# Redesigning a nanobody against a PqqD family protein

The target is a PqqD family protein from *Sphingomicrobium*: MAKAPLNLTPDTRIRQNQAVPTGRVDGELMALDPKAGEVFGLDPIATIVWDRIGSGTTIAALVEAITQSHDVAPDQCLADILPFLEQAVAAGLVVVEP

The starting nanobody, numbered sequentially along its chain: QVQLVESGGGSAQPGGSLRLSCAVSGSLDGVDALGWFRQAPGKQRELVARIYASGDSTNYADSVKGRFTISRDNGWNTVYLQSNSLKPEDSAVYYCNVRLYDARVHIFNLYWGQGTQVTVSS

In silico complex, binder last:
């Protein structure tokens, strides 16, 4: 299937791409794309988001989990994390499930 | 795309010096840091030295402080590592690294060279 359209909604299901190795270099969380030979670093917000995605979640459930542990309104949380989610899907760090 | 080409590696005697150079080309929009990492066989890649775009501040691994100096040219097209008082434990493949940051998407993009071997005889 060609790339899914980047139309992430609260009902969209996503998961970590389990084929991507992760680790720390000098205390920073890194994700390696072995096919492209590129390394992506995640800032503290992206690290939280990526960890909470885990083996699968809807975006709505992800926002709920984040807002239970952080002082942010759900609509602001979604607005803050969507650009990262879109980039992460495009880069292959996060997989959209049907 | 960012391309990085290291040079200046080779063999040295203990107590000797090598100067590593890295030619940096491509778009450096959002450049956050330039640096040198190294990896010895069977070990994880480790930071050696980094110079930050903000204020040219530097960070060194404890194992190289006082012996190694990172520097750059005015245009950020070349980064150097002056490696003095070399020890056999400095033997490794040395990698040049550029880190670009996009705060909107919360991602650092890291680009690496192919590496240059440094071998310090015992």
């Amino acid at each position: 299937m060609a790339k899914a359209p980047l139309n992430l909604t609260p009902d969209t299901r996503i998961r970590q791409n389990q084929a991507v190795p992760t680790g720390r270099v000098d205390g920073e969380l890194m994700a390696l794309d072995p096919k492209a030979g590129e390394v992506f670093g995640l800032d503290p917000i992206a690290t939280i988001v990526w960890d909470r995605i885990g083996s699968g979640t809807t975006i709505a459930a992800l926002v709920e989990a984040i807002t239970q542990s952080h002082d942010v309104a759900p609509d602001q949380c979604l607005a803050d994390i969507l650009p990262f989610l879109e980039q992460a899907v495009a880069a292959g760090l996060v997989v959209v499930e049907p | 795309q960012v391309q990085l080409v290291e040079s200046g590696g080779g063999s040295a005697q203990p107590g000797g010096s090598l100067r590593l150079s890295c030619a940096v080309s491509g778009s450096l929009d959002g450049v956050d840091a330039l640096g040198w990492f190294r990896q010895a066989p069977g070990k994880q890649r480790e930071l050696v030295a980094r110079i930050y775009a903000s204020g040219d501040s530097t960070n060194y691994a404890d194992s190289v402080k006082g012996r190694f100096t990172i520097s750059r040219d005015n245009g950020w097209n070349t980064v150097y590592l002056q490696s003095n008082s070399l020890k056999p434990e400095d033997s490794a493949v040395y990698y040049c690294n550029v880190r670009l940051y996009d705060a909107r998407v919360h991602i650092f993009n890291l680009y690496w060279g192919q590496g240059t071997q440094v071998t310090v005889s015992s």

Every structure and outcome here is computed, and none has been confirmed by experiment.

## CDR3 and the target's strands and helices

How does predicted affinity respond to I107R/N109I in the nanobody?

Prediction: It falls. The binder's I107, in the CDR3 loop, rests against target F40, F84 and Q87, while its N109 only grazes target V39 and F40. The variant has no reliable modelled pose. A charged arginine probably suits the aromatic patch poorly, though the changes are not tested separately. The starting design remains the current lead.

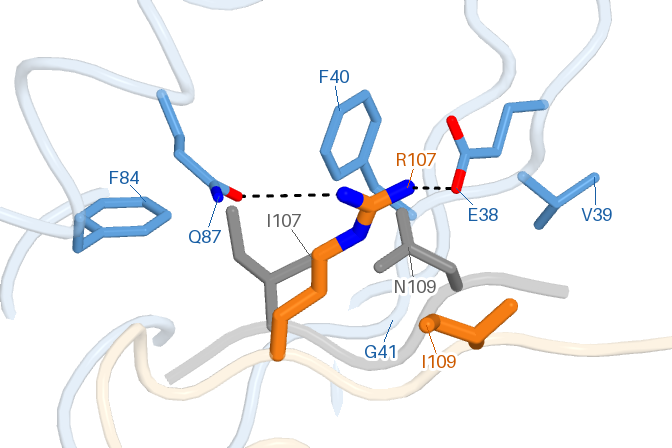
I107R/N109I near target V39, F40, F84 and Q87, with old side chains gray, new ones orange and target residues blue. Throughout, dashed lines are the polar contacts of just the one model drawn; the description keeps to bonds found in a majority of the models.

Does Y101H/H106Y improve the modelled fit with the target?

Prediction: No, binding worsens sharply. Both original CDR3 residues hydrogen-bond to target D43, and binder H106 also pairs backbone to backbone with it and touches target I45. The variant cannot be placed with confidence. Both new rings can donate hydrogen bonds, so the trouble may lie in their different reach.

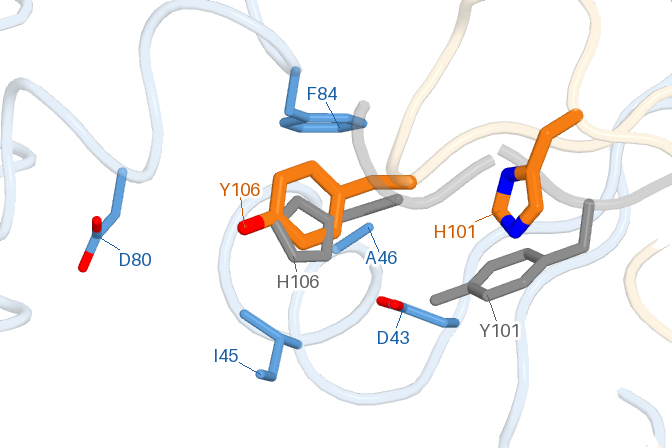
Y101H/H106Y beside target D43, I45 and A46.

Were the binder to carry R50K/Y101W/I107R, how would it fare against the current lead?

Prediction: Likely far worse. R50, in CDR2, only brushes target D26 and E28, but the other changes hit close contacts. Tryptophan brings a bulkier ring with no hydroxyl to target D43, and arginine again replaces the isoleucine against target F40 and F84. Either could explain why no convincing complex emerges.

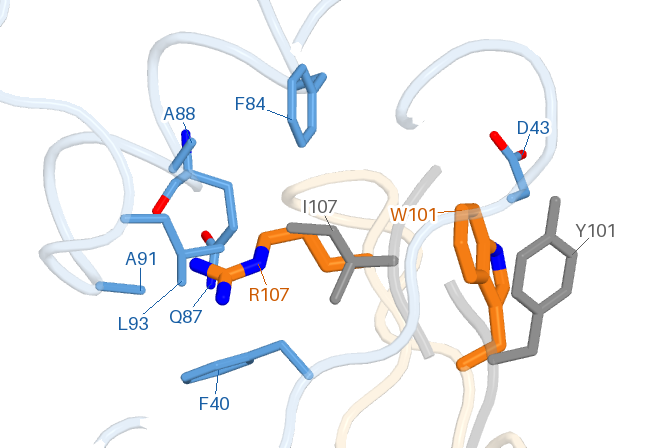
Y101W/I107R laid onto the earlier design's pose, near target F40, D43, F84 and Q87.

True or false: is L34M/V105T/L110H expected to bind less tightly than the current lead?

Prediction: False; it binds much more tightly and becomes the current lead. In CDR3, H110 keeps leucine's contacts with target M30 and V39, including the backbone hydrogen bond to V39, and trades contact with target F40 for a hydrogen bond to E28. Binder T105 lies against target P83 and Q87 as valine does, and neighbouring binder R104 now meets P83. CDR1 position 34 makes no lasting contact either way. A polar partner for the acidic E28 is a plausible explanation, but no change is isolated.

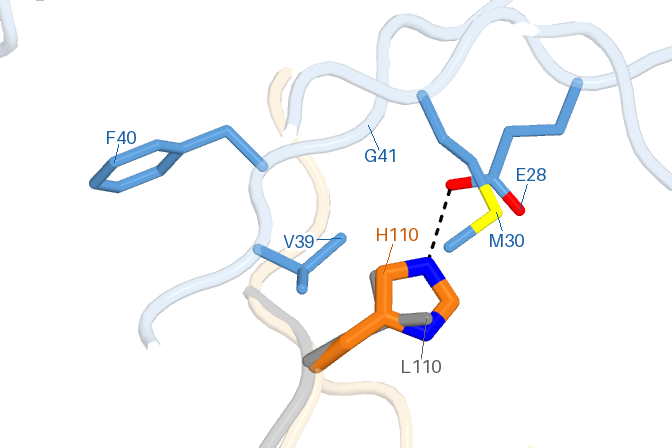
L110H among target E28, M30, V39 and F40.

Does N59S/F108I/H110Y improve predicted binding, or is it a liability?

Prediction: It's a liability. In CDR2, serine loses N59's hydrogen bond to target D26. In CDR3, F108 spreads across target E28, G41, L42 and D43, whereas the smaller isoleucine holds only G41. Binder Y110 preserves histidine's interactions and adds target F40, so the losses at 59 and 108 seem the likelier causes.

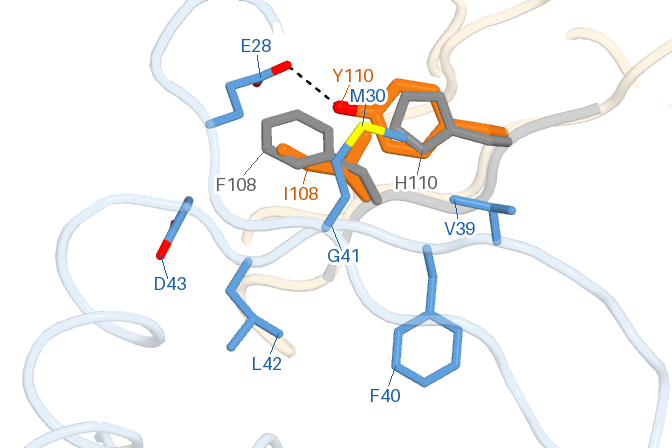
F108I/H110Y with target E28, M30 and V39 through D43.

What happens to predicted affinity with R99Y/H106N/F108Y?

Prediction: It drops steeply. The current lead's R99, in CDR3, forms a salt bridge with target E28, which a neutral tyrosine cannot reproduce. Asparagine replaces the histidine lying against target D43, I45 and A46, and the ring at binder position 108 gains a hydroxyl. With the variant's pose uncertain, the cost cannot be divided among them.

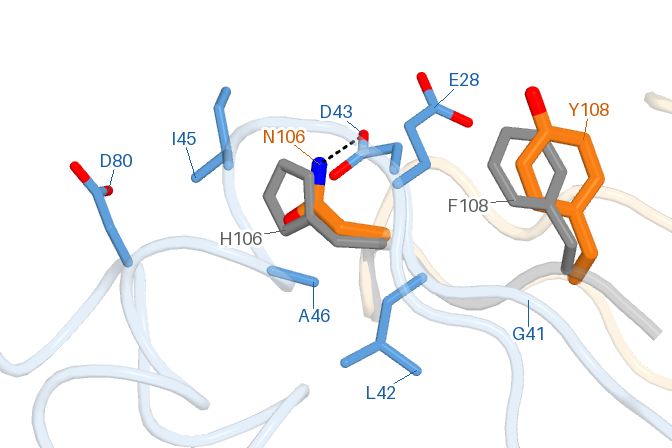
H106N/F108Y near target E28, G41, D43 and I45.

Does T105L/F108L make the modelled surfaces more complementary?

Prediction: No, binding is about the same, and neither change is kept. Binder L105 retains target P83 but loses Q87, while binder L108 retains target E28 and G41 but loses L42 and D43. The binder's H110 also lets go of target V39. Meanwhile its H106 exchanges target A46 for contact with F84 and hydrogen bonds to D80, which may offset those losses.

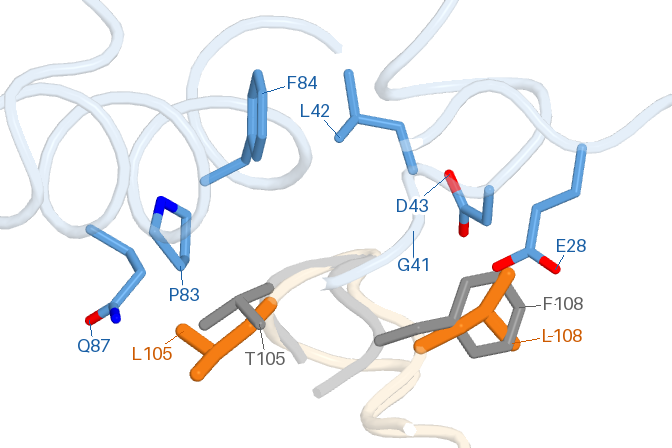
T105L/F108L with target E28, G41, P83 and Q87.

How would a binder carrying F108Y/N109T compare with the current lead?

Prediction: Likely better, and both changes carry forward. Binder Y108 covers target E28, G41, L42 and D43 just as phenylalanine does, with the backbone hydrogen bond to G41 intact. Binder T109 only skims target E38, V39 and F40. These similar contacts do not explain the gain, but the result suggests F108Y is not the main problem in R99Y/H106N/F108Y.

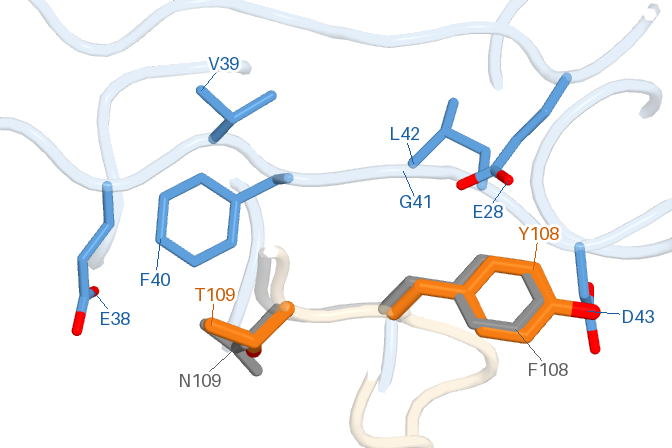
F108Y/N109T alongside target E28 and E38 through D43.

True or false: does R104S/I107S loosen predicted binding?

Prediction: True, it binds less tightly. Binder S104 scarcely reaches target P83, where arginine rests. Binder S107 keeps target F40 and hydrogen-bonds to Q87, but loses F84. Around target D26, binder Y52 and N59 gain hydrogen bonds as binder L47 loses contact. The new polar bonds apparently cannot replace the surface buried by the larger side chains.

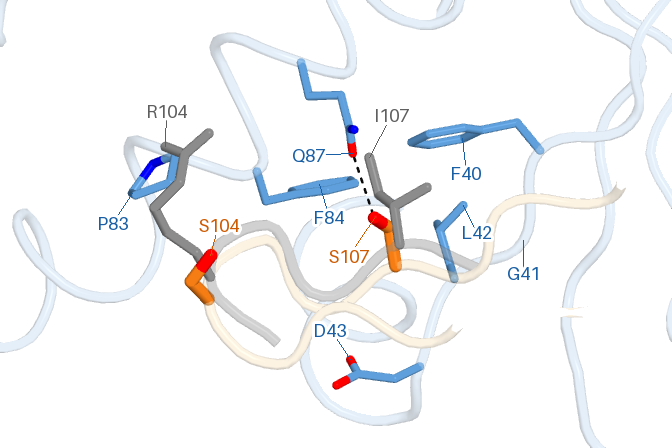
R104S/I107S near target F40, P83, F84 and Q87.

## The CDR1 loop

Is D29F/V31L a help to predicted binding, or a liability?

Prediction: It helps, and this variant becomes the current lead. Neither CDR1 position touches the target consistently, before or after, so direct contacts offer no explanation. The larger hydrophobic side chains might influence how the binder's loops settle, but that is conjecture.

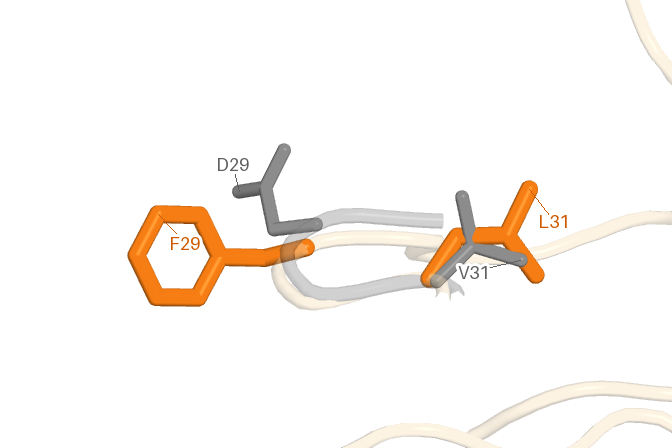
D29F/V31L, with no target residue close enough to draw.

## The target's acidic residues

Which way does predicted affinity move with Y108Q/Y111E?

Prediction: It falls a long way. Both CDR3 changes remove aromatic rings: Y108 lies across the target strand at G41 and L42, and Y111 touches and hydrogen-bonds to target E38. No dependable pose results. Glutamine probably covers the strand less well, and glutamate could repel E38.

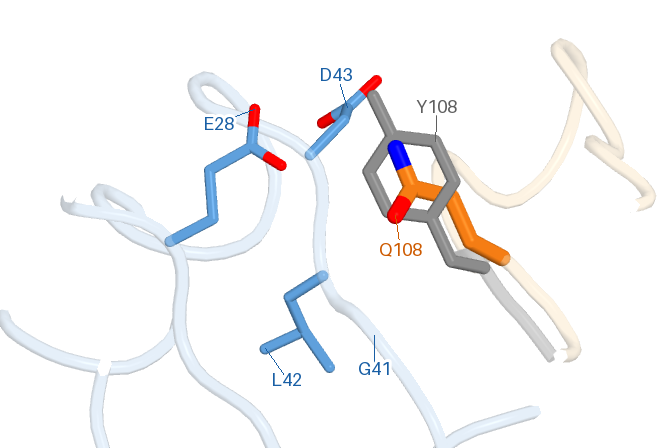
Y108Q beside target E28, G41, L42 and D43.

Does R99L/Y101R give a better modelled match to the target?

Prediction: No, binding is far worse. Leucine cannot form binder R99's salt bridge with target E28, and arginine replaces the tyrosine that hydrogen-bonds to and leans on target D43. The variant's placement is unresolved. Offering a positive charge near D43 does not appear to compensate for those established interactions.

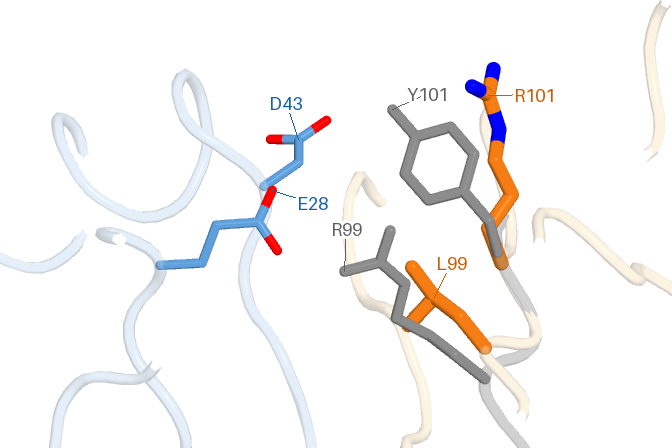
R99L/Y101R with target E28 and D43.

With R99K/Y101K/Y111D, how would the binder fare relative to the current lead?

Prediction: Likely much worse, with no trustworthy pose. Binder K99 keeps the charge facing target E28 but lacks arginine's broad hydrogen-bonding tip. Binder K101 gives up the ring at target D43, and binder D111 would put one acid beside another, target E38. Any of these might contribute, so lysine at 99 cannot be judged alone.

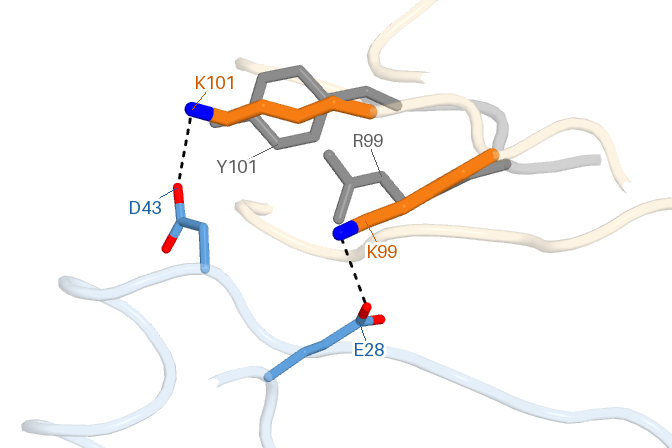
R99K/Y101K with target E28 and D43.

True or false: is T105M/T109K/H110R modelled to bind more weakly than the current lead?

Prediction: True, binding weakens. Binder K109 forms a salt bridge with target E38, binder R110 bridges to target D26 and E28, and binder M105 keeps target P83 and Q87. However, position 110 loses target V39, including the backbone hydrogen bond. Among other shifts, binder Y111 loses its hydrogen bond to E38 and binder I107 leaves Q87. The salt bridges may be worth less than the close fit that is lost.

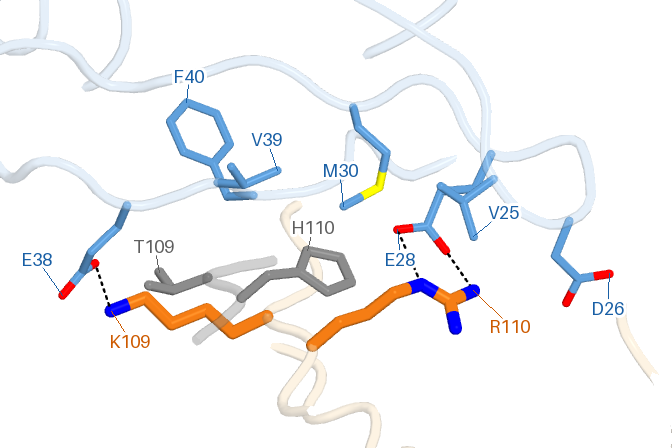
T109K/H110R among target D26, E28, M30, E38 and V39.

## The target's helical face and loops

Does R50K/R104M benefit predicted binding, or hinder it?

Prediction: Neither; it's roughly neutral, and the current lead stays. In CDR2, R50 by now forms a salt bridge with target D26, and lysine preserves it. In CDR3, M104 rests on target P83 as arginine does, suggesting that this contact depends more on a long side chain than on charge.

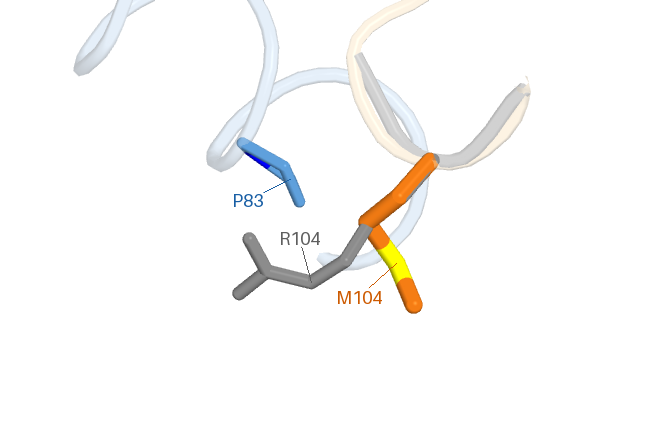
R104M next to target P83.

What does Y101Q/I107T/Y111T do to predicted affinity?

Prediction: It lowers it. Binder Q101 still hydrogen-bonds to target D43 but loses the ring's packing. Binder T107 keeps target F40 without F84 or Q87, and binder T111 no longer holds target E38. Hydrogen bonds appear to target Q87 and D80, while binder H110 loses its backbone bond to target V39. Together, the smaller polar residues probably cover too little surface.

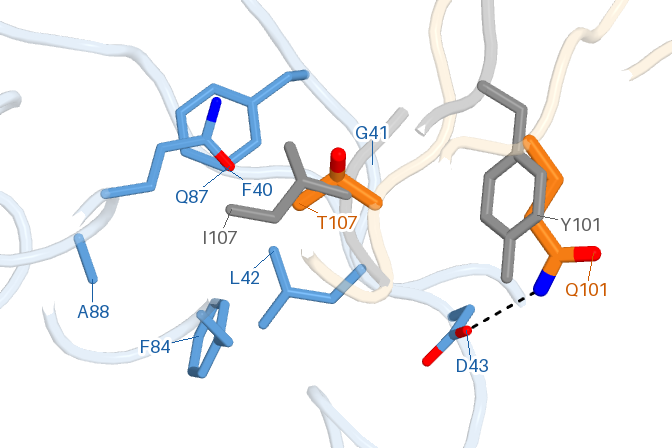
Y101Q/I107T near target F40, D43, F84 and Q87.

## The whole interface

The best design overall carries D29F/V31L/L34M/V105T/F108Y/N109T/L110H and is predicted to bind far better than the start, with a confidently modelled interface.

Its sequence: QVQLVESGGGSAQPGGSLRLSCAVSGSLFGLDAMGWFRQAPGKQRELVARIYASGDSTNYADSVKGRFTISRDNGWNTVYLQSNSLKPEDSAVYYCNVRLYDARTHIYTHYWGQGTQVTVSS

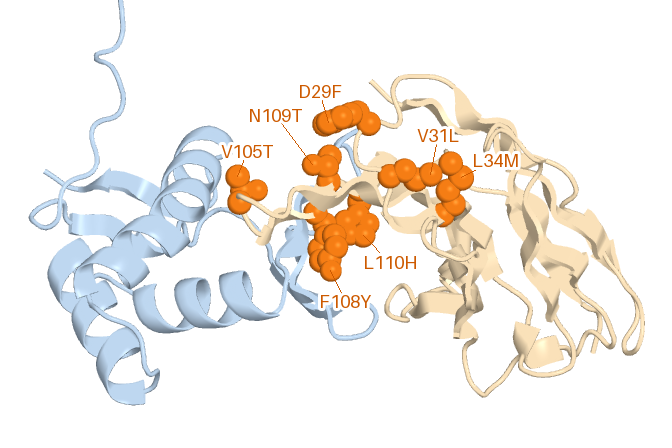
The final complex, with the target pale blue, the binder pale orange and side chains that differ from the start as orange spheres.

The predictions favor a CDR3 that runs along the target's strand, with binder positions 106, 108 and 110 making backbone hydrogen bonds to target D43, G41 and V39. On that frame, they favor hydrophobic isoleucine at 107 against target F40 and F84, and a broad side chain at 108, where the best design has tyrosine and leucine appears tolerable.

For the target's acids, they favor specific binder partners: R99 and H110 for E28, Y101 and H106 for D43, Y111 for E38, and arginine or lysine at 50 for D26. Binder position 104 accepts arginine or methionine against target P83, and the CDR1 pair F29/L31 is favored without steady contact.

Since every variant combines changes, single-position preferences remain inferences. The predictions argue against charged or small polar residues at binder position 107, acids at 111, replacing R99, Y101 or H106, and adding salt bridges at the expense of backbone pairing and close packing.